Client: The target is a YgiT-type zinc finger protein from a Deltaproteobacteria bacterium.

Target sequence: MTTQHNICLNCGHKLVTKRENHPYRSLPGTVLVGVPVHRCPNCGESEVEIPMIDDLNRTLAGGLIVKTSRLIGVEIRFLRGWLDYSSAEFARLLGSSPVTVSRWEHDAQGISAHADLLLRALIAMNLAGVSIESFKTLGPALAGAKPRRGKRNRLPVLAVRPLTRRWERTALKAA

Starting binder: KKPFTKESLELADFAIKMLKDLEKTTKDSKGSKKEKEEQIKIIKQMMKVLKKLKKKMKKRKKKE

Predicted starting complex, target first:
């Protein structure tokens, strides 16, 4: 059920809705293109409506696993959260410790090439409809390897826009 | 359960490719034989699950 934003909670005036580009706080470096922003013309308070949030997060997960640079802390945390793995469960599958996973997620230590490849594979499996629950209890260490494509260490901007029933990746200019 | 899509087949193929790369890297790594064998076992289990899923998806697509 969609939430309708009609009235300003601060001052009671009717809100004006416009579609704007907005940064997604749950995954820094992501731009939500053309999302409804409800703004009070009286007091200036605003609220962003993010429709179909499960589909948004699924679309972002798909975008992250194809990027050419290794995953960074906020992206790793986002993807682990999407899988609903705890830090301990993720560490166990990767042959690491929860401390190491925490270091990756805070950018205190770069993710190993093996962990990067495995995380992307798990996300791809999950997005394809494979249940990954049974892998939460599998244990052994994975040896490190170089990142699969490790060409550039830049943060690509992900831009996504909502359609009627799904989100899609798009250019920043579209709204 | 979510319905299968064209994207689901592409994602399964992408996952299999990444797991093949991971298996190759693991075989070529310097770790102990025991650790490598355990890692390869997990990787192959994941690929087996994906191949089974692909087979199911192809059957459903043909019934359409």
């Amino acid at each position: 059920m969609t939430t309708q934003h009609n009235i300003c909670l601060n001052c009671g005036h009717k809100l004006v809705t416009k579609r704007e580009n907005h940064p997604y706080r749950s995954l820094p470096g992501t731009v939500l293109v053309g999302v409804p922003v409800h703004r009070c013309p009286n007091c200036g308070e605003s609220e962003v409506e993010i429709p179909m949030i499960d589909d948004l997060n699924r679309t972002l997960a798909g975008g992250l696993i194809v990027k050419t640079s290794r995953l960074i802390g906020v992206e790793i945390r986002f993807l682990r959260g999407w899988l609903d793995y705890s830090s301990a469960e993720f560490a166990r599958l990767l042959g690491s410790s929860p401390v190491t996973v925490s270091r990756w997620e805070h950018d205190a230590q770069g993710i190993s090439a093996h962990a990067d490849l495995l995380l992307r594979a798990l996300i791809a499996m999950n997005l394809a409809g494979v249940s990954i629950e049974s892998f939460k209890t599998l244990g052994p260490a994975l040896a490190g390897a170089k990142p699969r494509r490790g060409k550039r260490n830049r943060l690509p901007v992900l831009a996504v826009r909502p359609l009627t029933r799904r989100w899609e990746r798009t250019a920043l200019k579209a709204a | 359960k979510k319905p299968f899509t064209k994207e689901s087949l592409e994602l399964a193929d992408f996952a299999i490719k990444m797991l093949k790369d991971l298996e190759k890297t693991t075989k070529d790594s310097k770790g102990s034989k025991k650790e490598k064998e355990e890692q390869i076992k997990i990787i192959k289990q994941m690929m087996k699950v994906l191949k089974k899923l692909k087979k199911k998806m192809k059957k459903r697509k043909k019934k359409e």

Consultant: Every structure here, and every rise, fall or standstill in binding, is a computational estimate rather than a measurement.

Client: I42, in the binder's second helix, rests against target L138. Would I42R be a step backward?

Consultant: Yes, predicted binding worsens. The variant has no reliable docked pose, so I cannot assign it contacts. A long, positively charged side chain may be hard to accommodate beside that leucine. The starting design remains the template for further swaps.

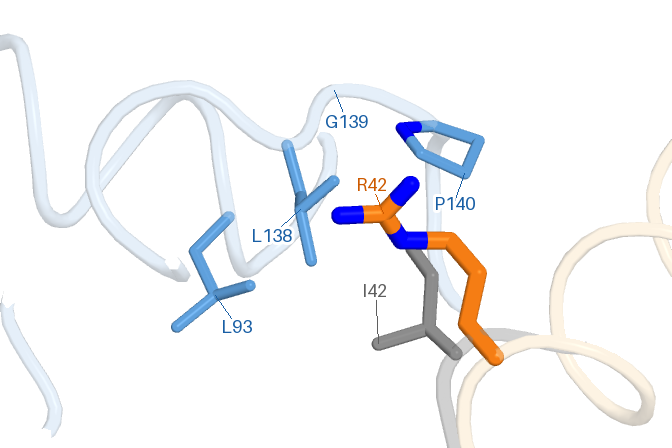
I42R laid onto the earlier design's pose near target L93, L138 and P140, with the old side chain gray, the new one orange and target residues blue. Only one of the repeated predictions is pictured each time, with dashes for its possible hydrogen bonds; the text goes by what most predictions agree on, which may be fewer bonds.

Client: S8, in the first helix, only grazes target A128. What verdict would you give S8K?

Consultant: Very favourable; predicted binding rises sharply. K8 packs against A128, and binder F14 picks up target A124. Lysine's long hydrocarbon stem probably covers surface that serine cannot reach, while its charged tip can stay in water. This variant becomes the template.

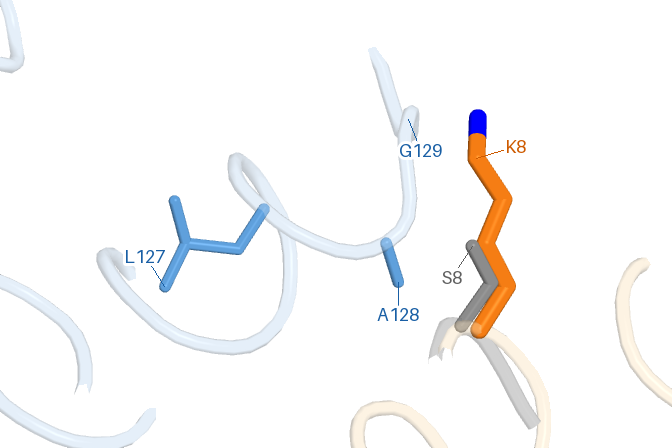
S8K with target L127, A128 and G129.

Client: Binder L11 lies against target L127 and A128. Does L11E favour or disfavour binding?

Consultant: It disfavours binding in the predictions. E11 keeps those contacts and forms a salt bridge with target R58. Binder K8 gains a hydrogen bond to the L127 backbone, but also sits near the like charge of R58. The new polar contacts apparently do not repay the cost of putting a carboxylate on a nonpolar patch.

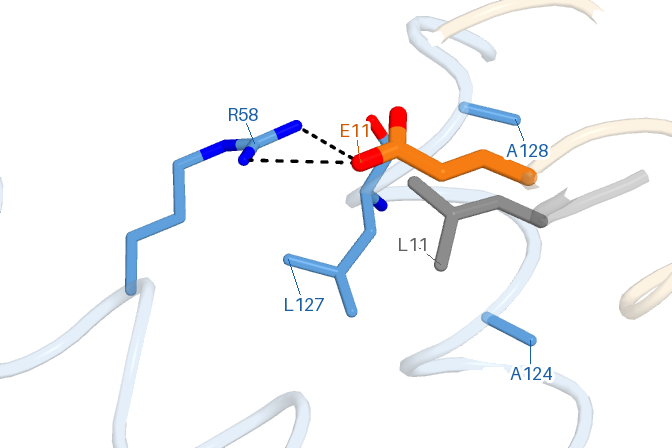
L11E with target R58, A124, L127 and A128.

Client: E7, in the first helix, just brushes target R166. Does E7H cost us anything?

Consultant: Yes, a great deal of predicted binding is lost. H7 makes no lasting contact with the target. Glutamate's negative charge may be useful near the target's arginines, though so faint a contact hardly explains so large a drop.

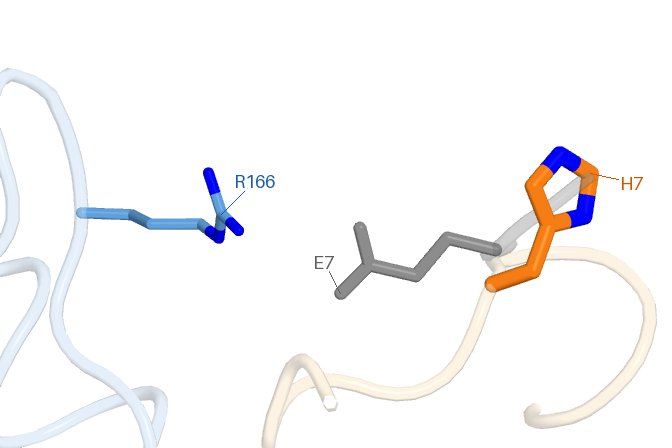
E7H with target R166.

Client: Q45, in the second helix, makes glancing contact with target F135. After Q45N, does the binder hold on more or less avidly?

Consultant: Less avidly, the predictions suggest. N45 has no persistent target contact. Asparagine keeps the amide but is a carbon shorter and less suited to helices, so either reach or helix stability could be responsible.

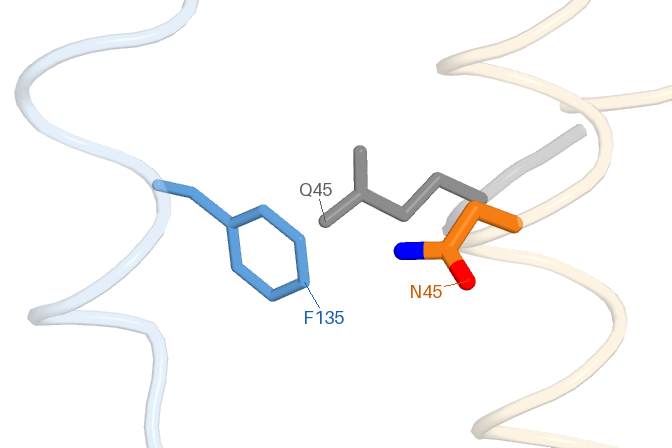
Q45N with target F135.

Client: Back to binder E7 and its light touch on target R166. Would E7P set us back?

Consultant: Yes, binding is expected to weaken. P7 has no stable contact with the target. Proline can disturb a helix, but histidine also does poorly here, so the lost negative charge is a plausible shared cause.

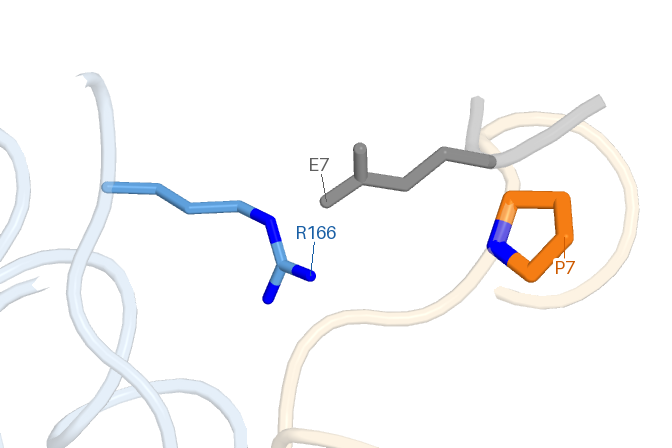
E7P with target R166.

Client: In the template, binder I42 sits against target L138 and L142. How would you judge I42Q?

Consultant: Neutral; predicted binding is about flat. Q42 keeps L138 but not L142, while binder E7 forms a salt bridge with target R58. A neutral polar side chain seems acceptable here, so arginine's trouble may be its charge or length. The template keeps I42.

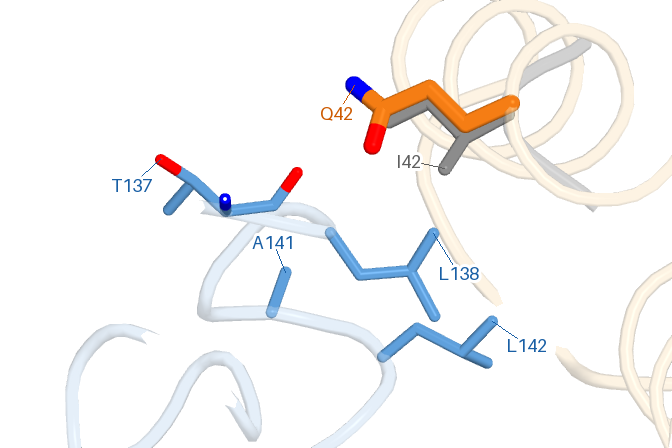
I42Q with target T137, L138, A141 and L142.

Client: L50, in the second helix, packs against target M125. Does L50M help or hinder binding?

Consultant: It helps, according to the predictions. M50 keeps M125 and also reaches target V130. Meanwhile, target A124 gains contact with binder L11 and loses it with F14. Methionine's longer, flexible chain probably fits this hydrophobic surface better than branched leucine. The template now carries S8K/L50M.

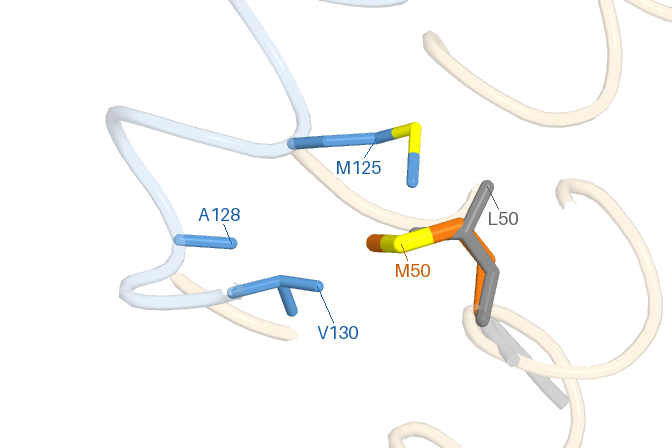
L50M with target M125, A128 and V130.

Client: K30, in a binder loop, has no regular contact with the target. Is there a price for K30N?

Consultant: No real cost; predicted binding holds. N30 merely skims target G144, which suggests that this position contributes little with either side chain. The swap is not carried forward.

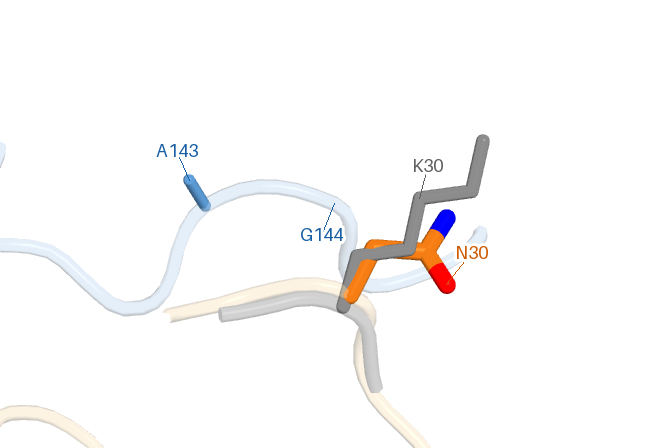
K30N with target A143 and G144.

Client: L22, in the first helix, nestles against target H114, L117 and L118. After L22I, is binding tighter or looser?

Consultant: Far looser, as modelled. I22 keeps the target leucines but loses H114. Binder D21 loses L117 and M46 loses L118, although M18 gains L117 and L53 gains target A128. Isoleucine is just as greasy but branches nearer the backbone, so this site seems to need leucine's shape.

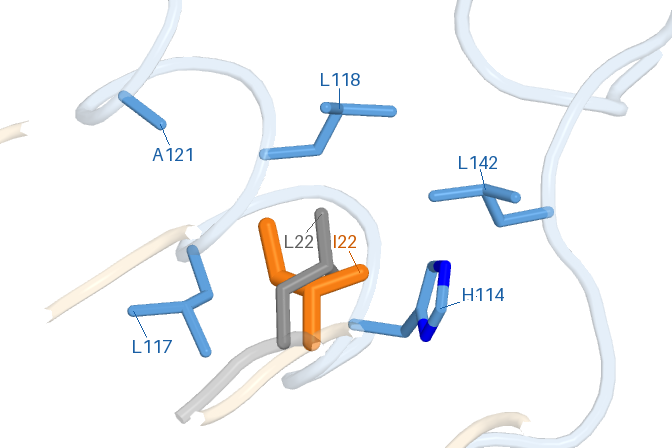
L22I with target H114, L117, L118 and A121.

Client: Next door, binder D21 leans on target L117. Would D21W be a step backward?

Consultant: Yes, computed binding declines. W21 still touches L117, but the large ring finds no new partner, and binder M46 loses target L118. The extra bulk may nudge the binder out of its fit.

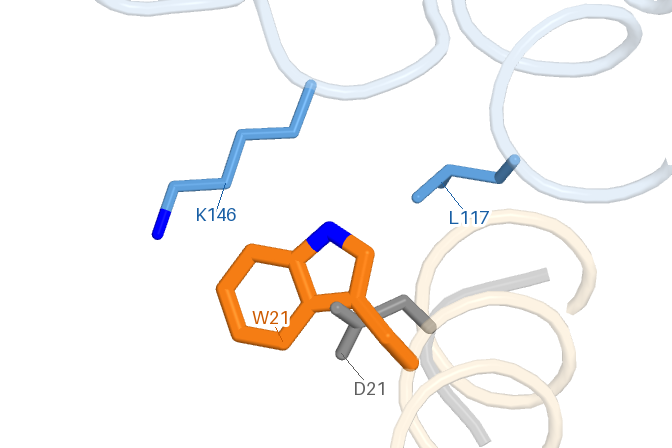
D21W with target L117 and K146.

Client: Binder L11 now covers target A124, L127 and A128. What is your verdict on L11I?

Consultant: Unfavourable; predicted binding goes down. I11 keeps the same partners, binder F14 and A15 gain A124, and A15 also reaches target M125. These contacts do not explain the loss. Branching near the backbone may fit less snugly or suit the helix less well.

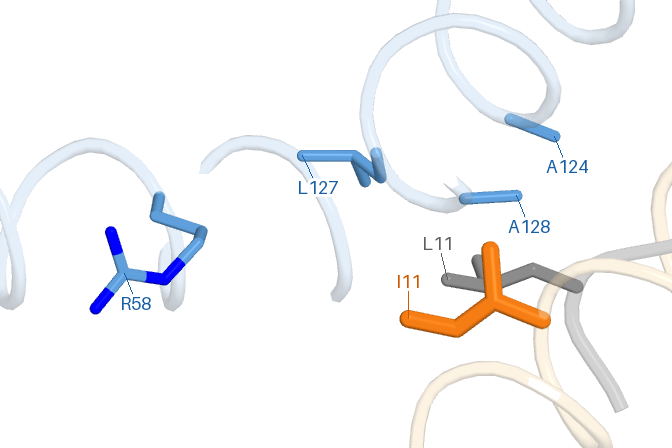
L11I with target R58, A124, L127 and A128.

Client: Take the same leucine, on target A124, L127 and A128. Does L11V favour or disfavour binding?

Consultant: It strongly disfavours predicted binding. V11 loses A124, which binder F14 and A15 take up. Farther away, binder M46 loses target L118 and F135, and M50 loses V130. Valine is branched like isoleucine but shorter, and the binder may shift to compensate, loosening its second helix from the target.

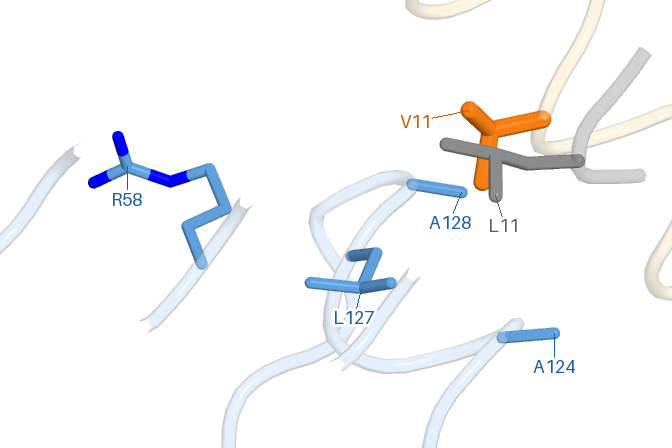
L11V with target R58, A124, L127 and A128.

Client: And does L11K, at that same contact with target A124, L127 and A128, cost us anything?

Consultant: Yes, modelled binding falls. K11 keeps L127 and A128 but gives up A124, despite gains elsewhere from binder A15 and L53. Its stem can pack, but its charge probably sits poorly on this nonpolar patch near target R58. Taken together, the swaps here suggest that both leucine's shape and its hydrophobicity matter.

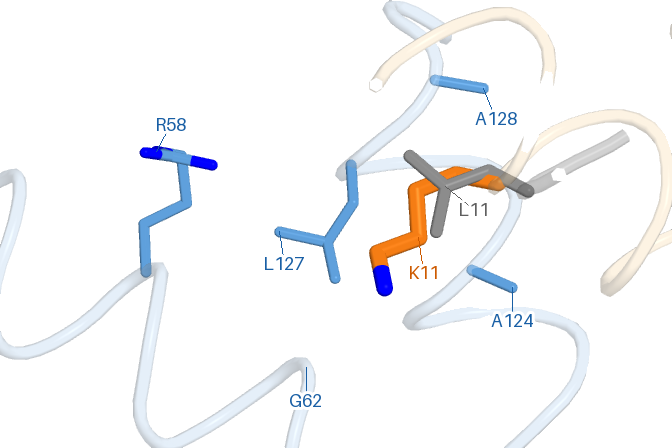
L11K with target R58, G62, A124, L127 and A128.

Client: M46, in the second helix, contacts target L118, L122, M125 and F135. After M46L, does the binder bind more or less avidly?

Consultant: Less avidly, by prediction. L46 keeps M125 and picks up target L138, but loses L118, L122 and F135. Binder I42 also loses L138, and M50 loses target V130. As at position 50, methionine's reach and flexibility appear to serve better than leucine's branched end.

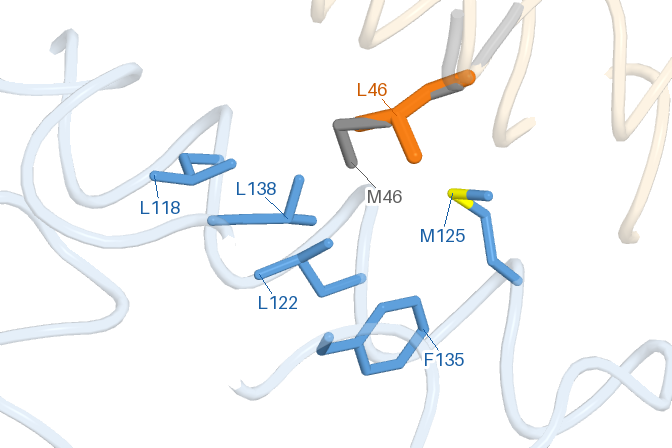
M46L with target L118, L122, M125, F135 and L138.

Client: Return to binder L22, against target H114, L117 and L118. Would L22S be a setback?

Consultant: Yes, a large predicted one. The variant settles into no trustworthy pose, so its contacts are unknown. Small, polar serine presumably leaves the target leucines uncovered, which fits the idea that L22 is a closely fitted anchor.

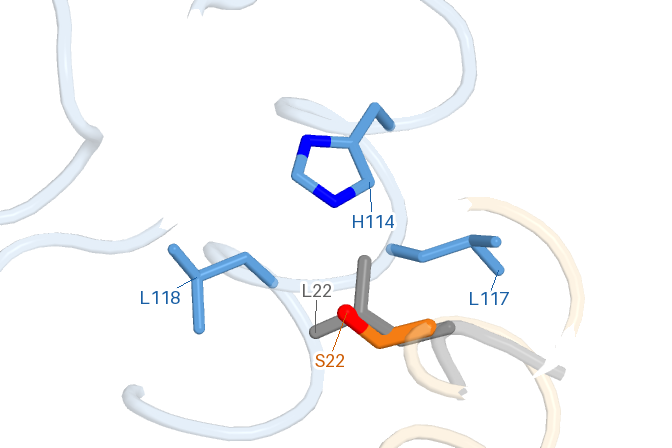
L22S laid onto the earlier design's pose, with target H114, L117 and L118.

Client: Binder D21 rests on target L117. What verdict would you give D21S?

Consultant: Neutral; expected binding hardly moves. S21 keeps the L117 contact. Given the tryptophan result, modest size seems to matter more here than negative charge. The template keeps D21.

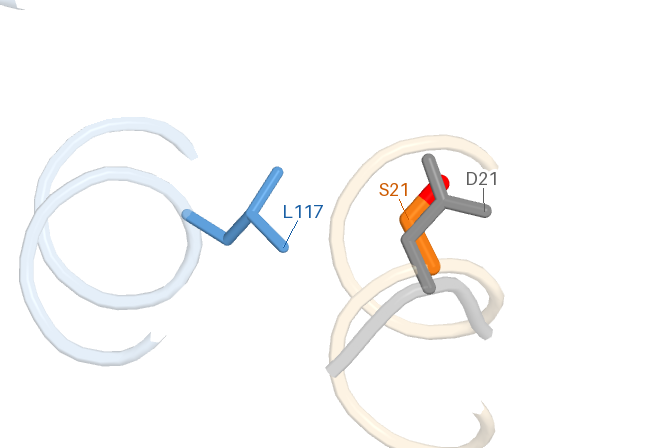
D21S with target L117.

Client: Which design comes out best overall?

Consultant: The one carrying S8K/L50M. It is predicted to bind far better than the starting design, and its interface is modelled with confidence.

Final binder: KKPFTKEKLELADFAIKMLKDLEKTTKDSKGSKKEKEEQIKIIKQMMKVMKKLKKKMKKRKKKE

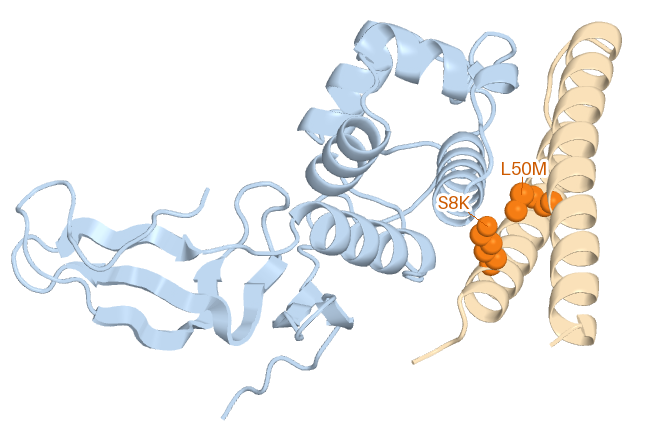
The whole final complex, with the target pale blue, the binder pale orange and the side chains that differ from the start as orange spheres.

Client: So what does this target want from a binder?

Consultant: The predictions favour well-fitted hydrophobic side chains along the target's helical surface from H114 to A128. In the binder's first helix, that means leucine at 11, on target A124, L127 and A128, and leucine at 22, on target H114, L117 and L118. In the second, it means flexible methionines at 46 and 50, which together span target L118, L122, M125, V130 and F135.

Around that core, they favour lysine over serine at binder position 8, glutamine over asparagine at 45, and glutamate at 7, which pairs with target R58 in the final model. Binder F14, M18 and L19 also pack against the target, and T26 hydrogen-bonds to target H114, but no swap tests them. There is some latitude in the binder for serine at 21, asparagine at 30 and glutamine at 42.

The predictions argue against charges at 11, branching near the backbone at 11 or 22, a small polar residue at 22, a bulky ring at 21, arginine at 42 and giving up the acid at 7. On this target, an added salt bridge or contact does not appear to make up for a core side chain that fits less well.